# Shaping a nanobody against a Dabb family protein

The surface this nanobody covers consists of a helical stretch and neighbouring strands of a Dabb family protein from Kiritimatiellota, where small nonpolar side chains lie among glutamines and charged residues. All structures and effects described here come from computer prediction, and real binding may differ.

Target, possibly one domain of the protein: MIKHIVIWTMKEEATLEQKTEMKNRLEALDGKVSELRKIEVGIDDDSGTISLTSEFDSIDDLNAYQEHPDHQAVVGLVRTLVCSRIACDYTA

Starting nanobody: QVQLVESGGGLVQAGGSLRLSCAASGSILSKNDVGWYRQAPGKQRELVAAITSGGGTNYADSVKGRFTLSRDNAKNTVYLQMNSLKPEDTAVYYCNVQLRGDYWGQGTQVTVSS

Structure prediction before any mutation:
Amino acid sequence: MIKHIVIWTMKEEATLEQKTEMKNRLEALDGKVSELRKIEVGIDDDSGTISLTSEFDSIDDLNAYQEHPDHQAVVGLVRTLVCSRIACDYTA
Amino acid sequence: QVQLVESGGGLVQAGGSLRLSCAASGSILSKNDVGWYRQAPGKQRELVAAITSGGGTNYADSVKGRFTLSRDNAKNTVYLQMNSLKPEDTAVYYCNVQLRGDYWGQGTQVTVSS
């Protein structure tokens, strides 16, 4: 099992409505991307960050998720709202 | 390993044009959302334009109508056409792809003199 963890630092001007849209669009990938086993997105307004926790059966499935058209459309939205991104992938 | 290479930067007079290229091996640029960013001295890196795998584009307000993204899938290359350049467009320009990691090129310098 592969865990894919992402933390984004959000732009100062990103509103709660925009952050909530980002969360909802990421979580809506569940059921649309067959390789995606689990996904959860959390908003931490105190630190100005958003986190994603997700699971895959293999690295190949993670790579397929990354390139999936529905995911790449969400990446387009994410680019407009964030300052930086850190990712951690590990075997559990 | 993903390697991105920007090219096409240089010195140009205000009102001039440049075309930047972002090249990569394989099909990385044809399958993924690609972003162009710029960083001026003493400033934070900012998103300039992005193109999705399906061809949809997004531009920063400061460049709308002057910059145009396009993709050549046969060459695995993304182009940023920059017209009507202004001194404030002076920066190092980077292309970016977000996969498991966040992949950047080394950047190409654009200098617009008045």

Numbering runs sequentially along each chain and follows no antibody scheme. At the start, the nanobody's first binding loop, CDR1, meets target helix residues E67, Q72, V75 and R79. Its third, CDR3, extends from the helices to target strand residues R85 and D89. Each round makes replacements in the running best and is judged against it.

## The strand surface and the outer loops

Round 1 makes G101H in CDR3, where the glycine only grazes target R85. The variant is a better predicted binder, and H101 is carried forward. The histidine rests on target A87, while binder R100 gains a backbone hydrogen bond to target R85 and binder D102 forms a salt bridge with it. Replacing a flexible glycine probably steadies the loop while covering a small nonpolar patch.

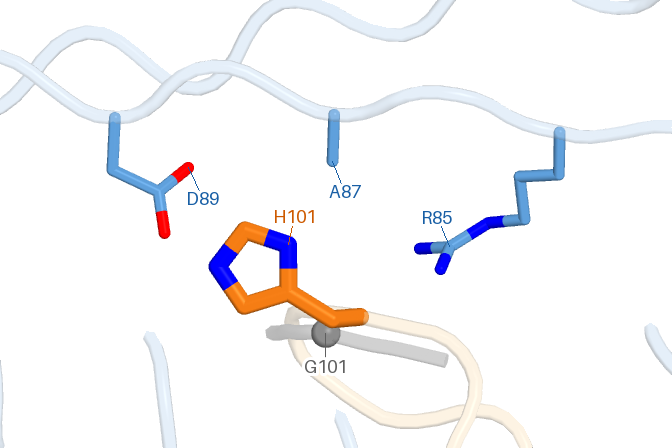
G101H near target R85, A87 and D89, with the old side chain gray, the new one orange and target residues blue. Throughout, dashed lines are the polar contacts of just the one model drawn; the text counts only contacts that most of the models share.

Round 2 tests N32G+N58D. N32 lies against target Q72 and hydrogen-bonds to it, whereas N58, in CDR2, hardly reaches target T80. Computed binding goes down sharply, and no reliable complex emerges. Losing the amide and loosening CDR1 may be responsible, but the added charge at 58 cannot be excluded.

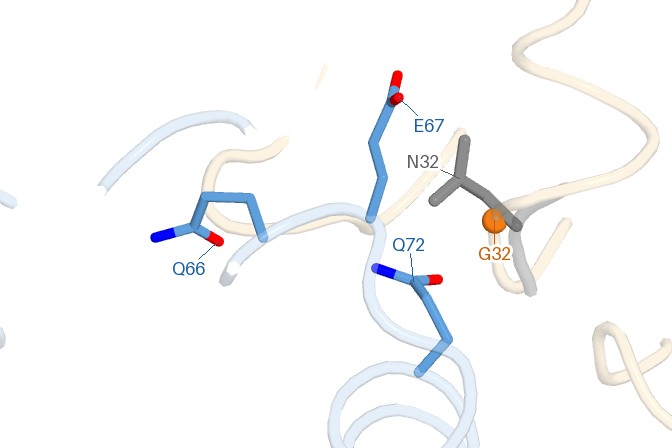
N32G, laid onto the earlier pose, with target Q66, E67 and Q72.

Round 3 introduces D33L. The aspartate contacts target V75, forms a salt bridge with R79 and makes backbone hydrogen bonds to Q72 and R79. The replacement is expected to reduce affinity. Leucine still touches V75 and R79 but loses those polar bonds. Binder K31 and S53 gain hydrogen bonds to target Q72 as N32 lets go, apparently too little compensation.

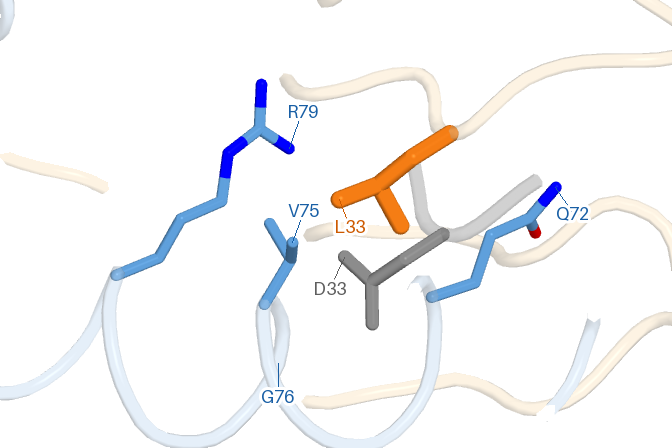
D33L beside target Q72, V75, G76 and R79.

## CDR3 and the central helix

In round 4, L99N+R100G alters adjacent CDR3 residues. Both make backbone hydrogen bonds to target R85. L99 also leans on target Q66, while R100 covers target I59 and L62 and pairs with D89. The result is a much poorer predicted binder with no dependable pose. Removing so much side-chain contact while adding flexibility may unsettle the loop.

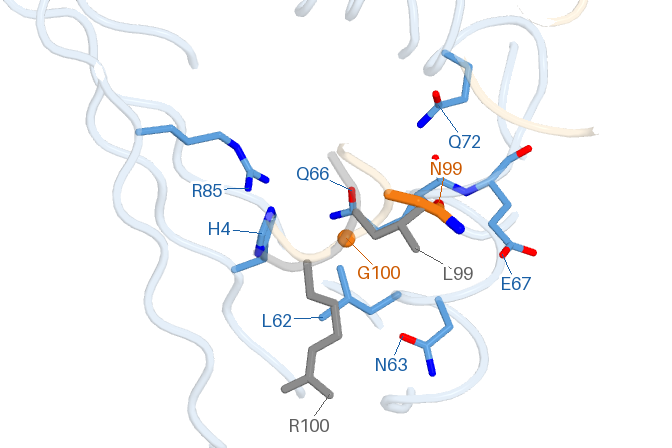
L99N+R100G, placed on the earlier pose, near target L62, Q66 and R85.

Round 5 makes Q98E, replacing a glutamine that lies against target V75 and R79 and has a backbone hydrogen bond to Q72. Computed binding goes down. The glutamate keeps V75 and forms a salt bridge with target R85, but gives up Q72 and R79. In this setting, one new ion pair seems not to repay those losses and the cost of stripping water from a charge.

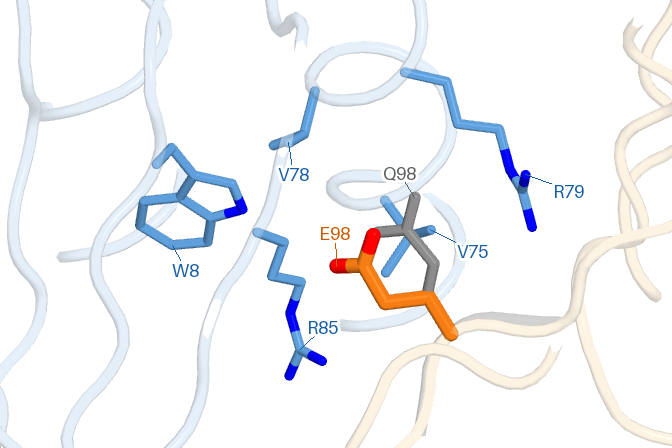
Q98E among target V75, R79 and R85.

Round 6 combines D33Y+G54E. D33 holds its salt bridge with target R79, and G54, in CDR2, has no lasting contact. Together they are expected to enhance affinity, and both join the running best. Y33 spreads over target Q72, V75, G76 and R79, while E54 reaches target P69. A flat ring plausibly suits the opening that glycine leaves on a helix. Binder K31 and S53 take over from N32 at target Q72, but this also happens with D33L, so that shift alone cannot explain the gain. Neither replacement is tested separately.

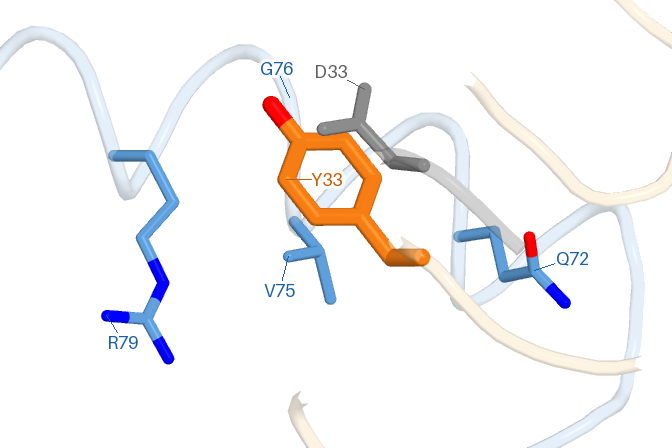
D33Y with target Q72, V75, G76 and R79.

## Both ends of the contact surface

Round 7 tries K31S+S53D. Both original residues hydrogen-bond to target Q72, and K31 also rests on target E67. Computed binding drops steeply. S31 scarcely meets Q72, and D53 instead touches target A73 and forms a salt bridge with R25. Binder Y33 leaves target V75, and E54 leaves P69, suggesting that the nanobody slides to a less favorable position.

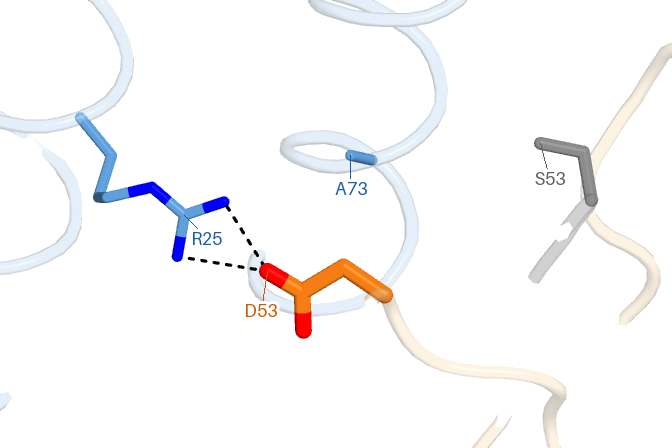
S53D near target R25 and A73, with the old binder laid onto the new pose.

Round 8 makes R100D+H101N, where the arginine pairs with target D89 and the histidine covers target A87. This is a far poorer predicted binder, and its placement is uncertain. Aspartate would bring a negative charge toward D89, and asparagine would offer A87 less surface. Either could contribute.

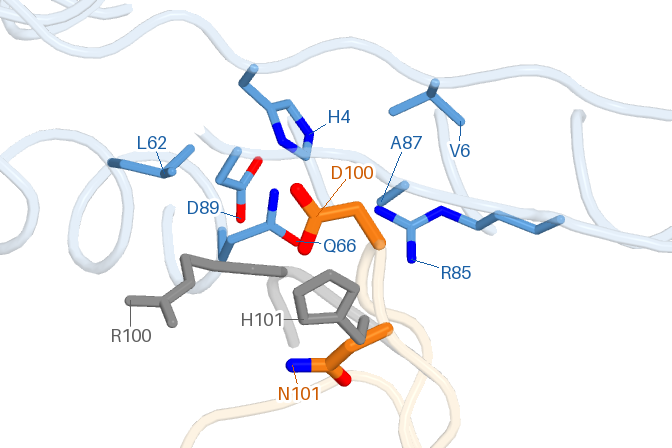
R100D+H101N, overlaid on the earlier pose, near target R85, A87 and D89.

Round 9 pairs N96D+L99I. In the running best, N96 only brushes target R79, and L99 lightly touches target Q66 and R85. The pair is expected to reduce affinity greatly, leaving no trustworthy pose. Such faint contacts do not explain the loss, which might arise within the nanobody's own loop.

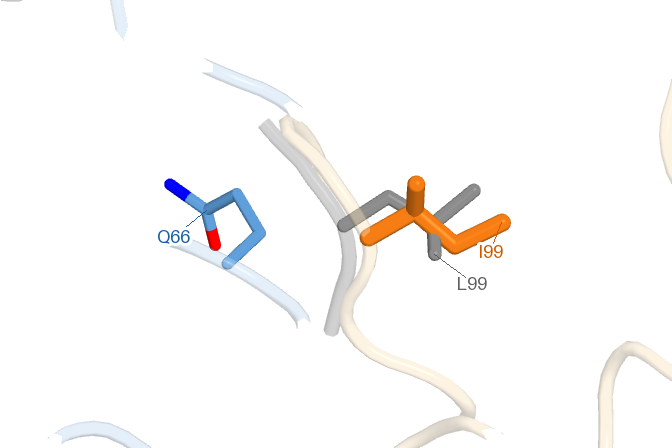
L99I beside target Q66.

## Around target Q72

Round 10 tests N32Y+Q98E. N32 now skims target Q66, E67 and Q72, while Q98 touches target V75 and R85 and hydrogen-bonds to R79. Computed binding goes down a long way. E98 forms salt bridges with both arginines, and Y32 settles on Q66 and E67. However, binder K31, Y33 and S53 all lose contacts with target Q72. The added ring may pry the loops away from that glutamine.

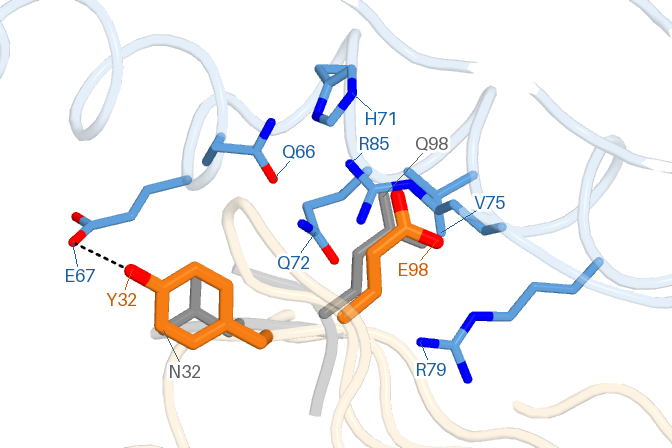
N32Y+Q98E with target Q66, E67, Q72, V75, R79 and R85.

In round 11, K31R+Y33D replaces the lysine beside target E67 and the tyrosine lying across the helix at V75 and G76. The variant is a poorer predicted binder. R31 pairs with E67, and D33 restores its salt bridge with target R79. Yet G76 is uncovered, and although binder N32 returns to target Q72, S53 loses it and E54 loses P69. The tyrosine-centered arrangement appears to be worth more than these ion pairs.

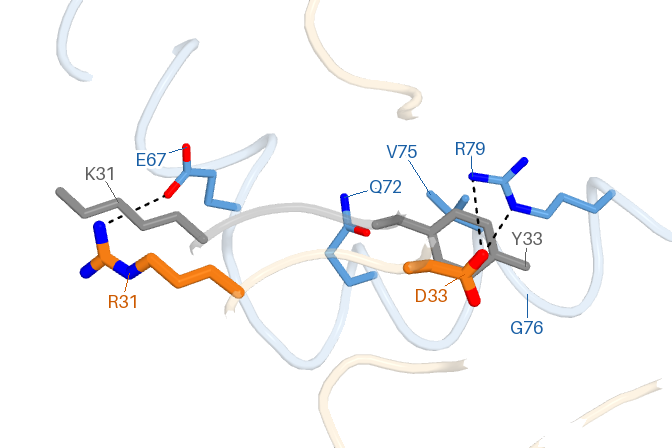
K31R+Y33D near target E67, Q72, V75, G76 and R79.

Round 12 makes S53V alone, at a serine with both backbone and side-chain hydrogen bonds to target Q72. A large reduction in affinity is expected, and the model finds no convincing complex. Valine lacks the hydroxyl and adds a branch. Taken with round 7, this suggests that the site suits a small, neutral, polar residue.

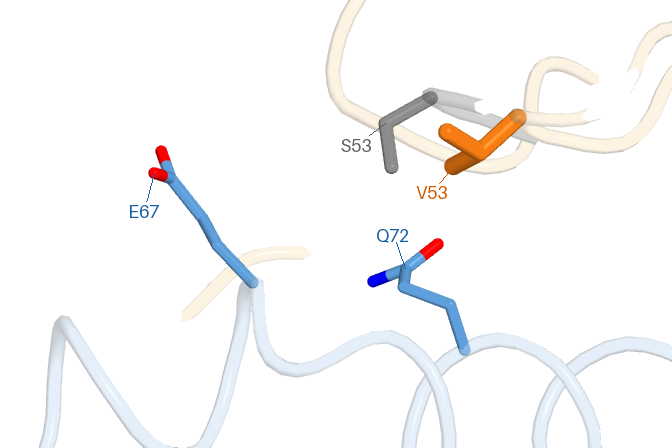
S53V next to target E67 and Q72.

## The charged patch and the helix face

Round 13 combines Q98E+R100S. Q98 hydrogen-bonds to target R79, and R100 spans target I59, L62 and D89. Computed binding goes up substantially, and both replacements are carried forward. E98 bridges target R79 and R85. S100 keeps L62 and the backbone bond to R85, and holds D89 through a hydrogen bond. Binder L99 gains a backbone hydrogen bond to target Q66, though Y33 loses R79 and its backbone bond to Q72.

Q98E appears in poorer predicted binders in rounds 5 and 10, so its value seems to depend on its neighbors. A smaller, uncharged residue at 100 may let the loop settle beside the target's arginines, although R100S is never tested alone.

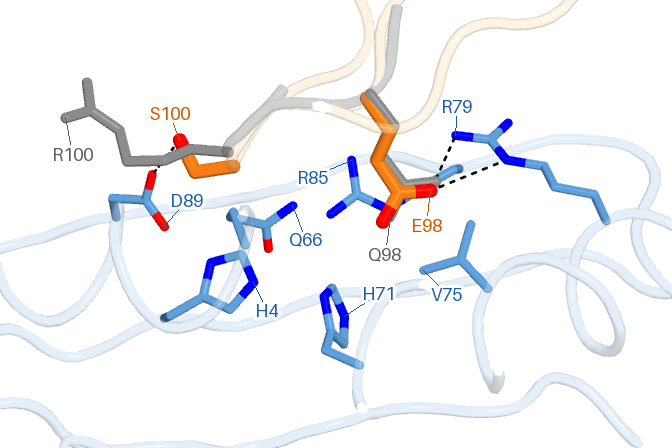
Q98E+R100S with target Q66, V75, R79, R85 and D89.

Round 14 tries Y33F+N96R. Y33 covers target Q72, V75 and G76, while N96 makes only passing contact with target R79. The outcome is a much poorer predicted binder without a credible pose. Arginine at 96 could be repelled by R79, but the missing tyrosine hydroxyl may also matter.

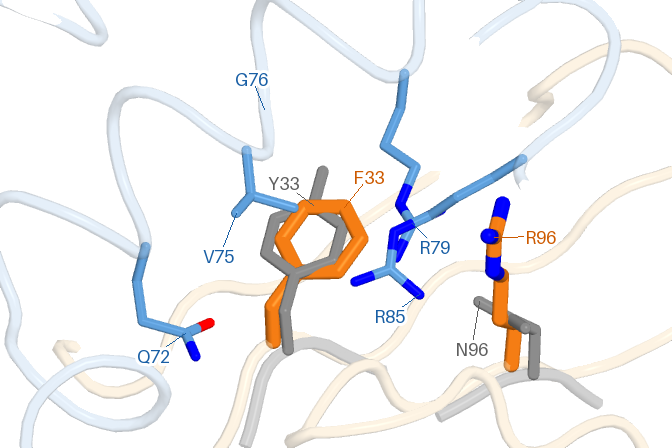
Y33F+N96R near target Q72, V75, G76, R79 and R85.

Round 15 introduces S100I, replacing the serine that touches target L62 and hydrogen-bonds to D89. It is expected to reduce affinity markedly. Isoleucine retains L62 and the backbone bond to target R85 and adds contact with Q66, but cannot bond to D89. Serine and arginine both engage that carboxylate, so leaving it without a partner is a likely cost.

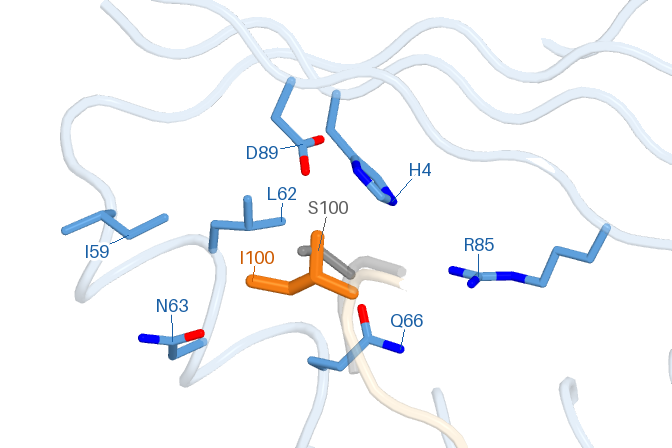
S100I among target L62, Q66, R85 and D89.

Round 16 makes Y33S, removing the ring from target Q72, V75 and G76. Computed binding falls heavily. Serine hydrogen-bonds to Q72 and R79, and binder framework residues Y37 and L47 also engage target R79. Meanwhile, binder E98 loses its salt bridge to that arginine, and K31 and S53 each lose a bond to target Q72. The new contacts seem a poor substitute for broad coverage of the helix.

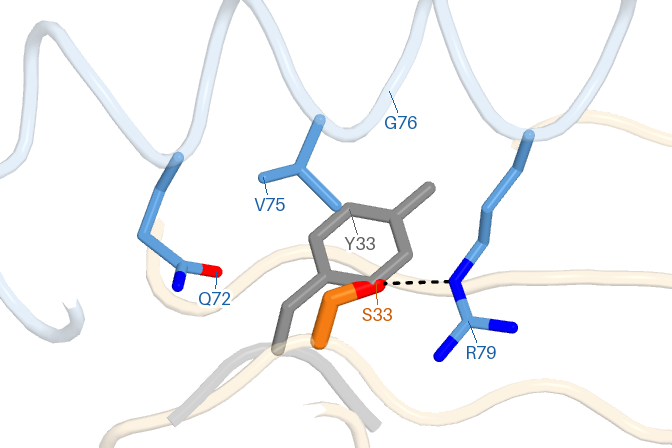
Y33S facing target Q72, V75, G76 and R79.

Round 17 places Y33R at the same site over target V75 and G76. It too is a far poorer predicted binder, with no well-defined pose. Arginine is large, but its flexible chain probably fits less well than a ring and brings positive charge close to target R79.

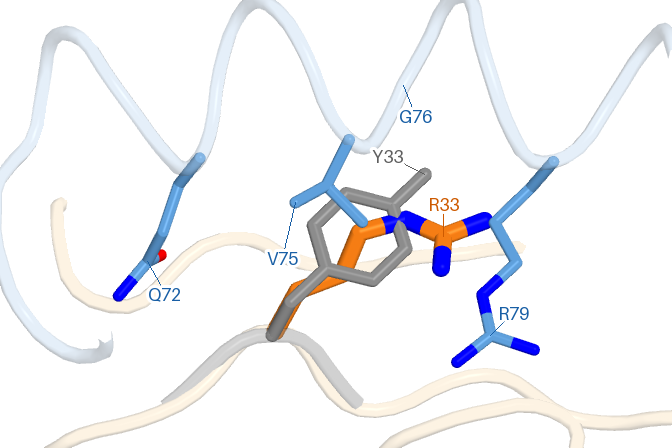
Y33R, superimposed on the earlier pose, with target Q72, V75, G76 and R79.

## The resulting interface

The best design overall comes from round 13 and carries D33Y+G54E+Q98E+R100S+G101H. It is a far better predicted binder than the starting nanobody, with a confidently modelled interface.

Its sequence: QVQLVESGGGLVQAGGSLRLSCAASGSILSKNYVGWYRQAPGKQRELVAAITSEGGTNYADSVKGRFTLSRDNAKNTVYLQMNSLKPEDTAVYYCNVELSHDYWGQGTQVTVSS

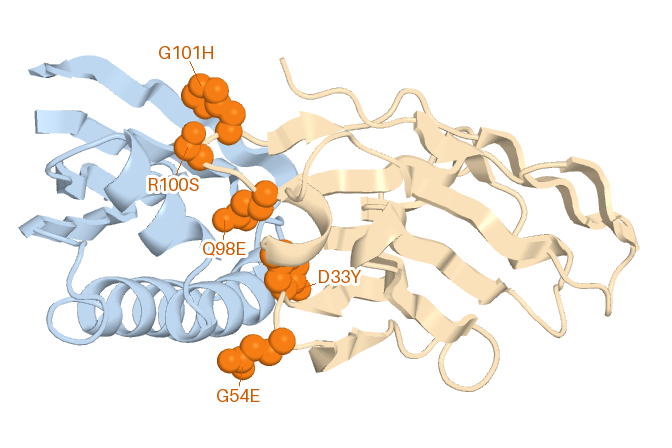
The whole final complex, with the target pale blue, the nanobody pale orange and side chains that differ from the start as orange spheres.

On the target's helices, the predictions favor tyrosine at binder position 33 covering Q72, V75 and G76. They also favor serine at 53 and the backbone of K31 bonding to target Q72, with binder E54 resting on target P69.

Toward the strands, the favored design meets target R79 and R85 with acidic residues at binder positions 98 and 102. Glutamate at 98 is predicted to help only in the company of serine at 100, a small hydrogen-bond donor for target D89. Histidine at 101 covers target A87, and the backbone at 99 and 100 bonds to target R85.

The predictions disfavor aliphatic replacements at binder positions 53 and 100, and leucine, serine or arginine at 33. They also caution against gaining a salt bridge at the expense of the contacts around target Q72.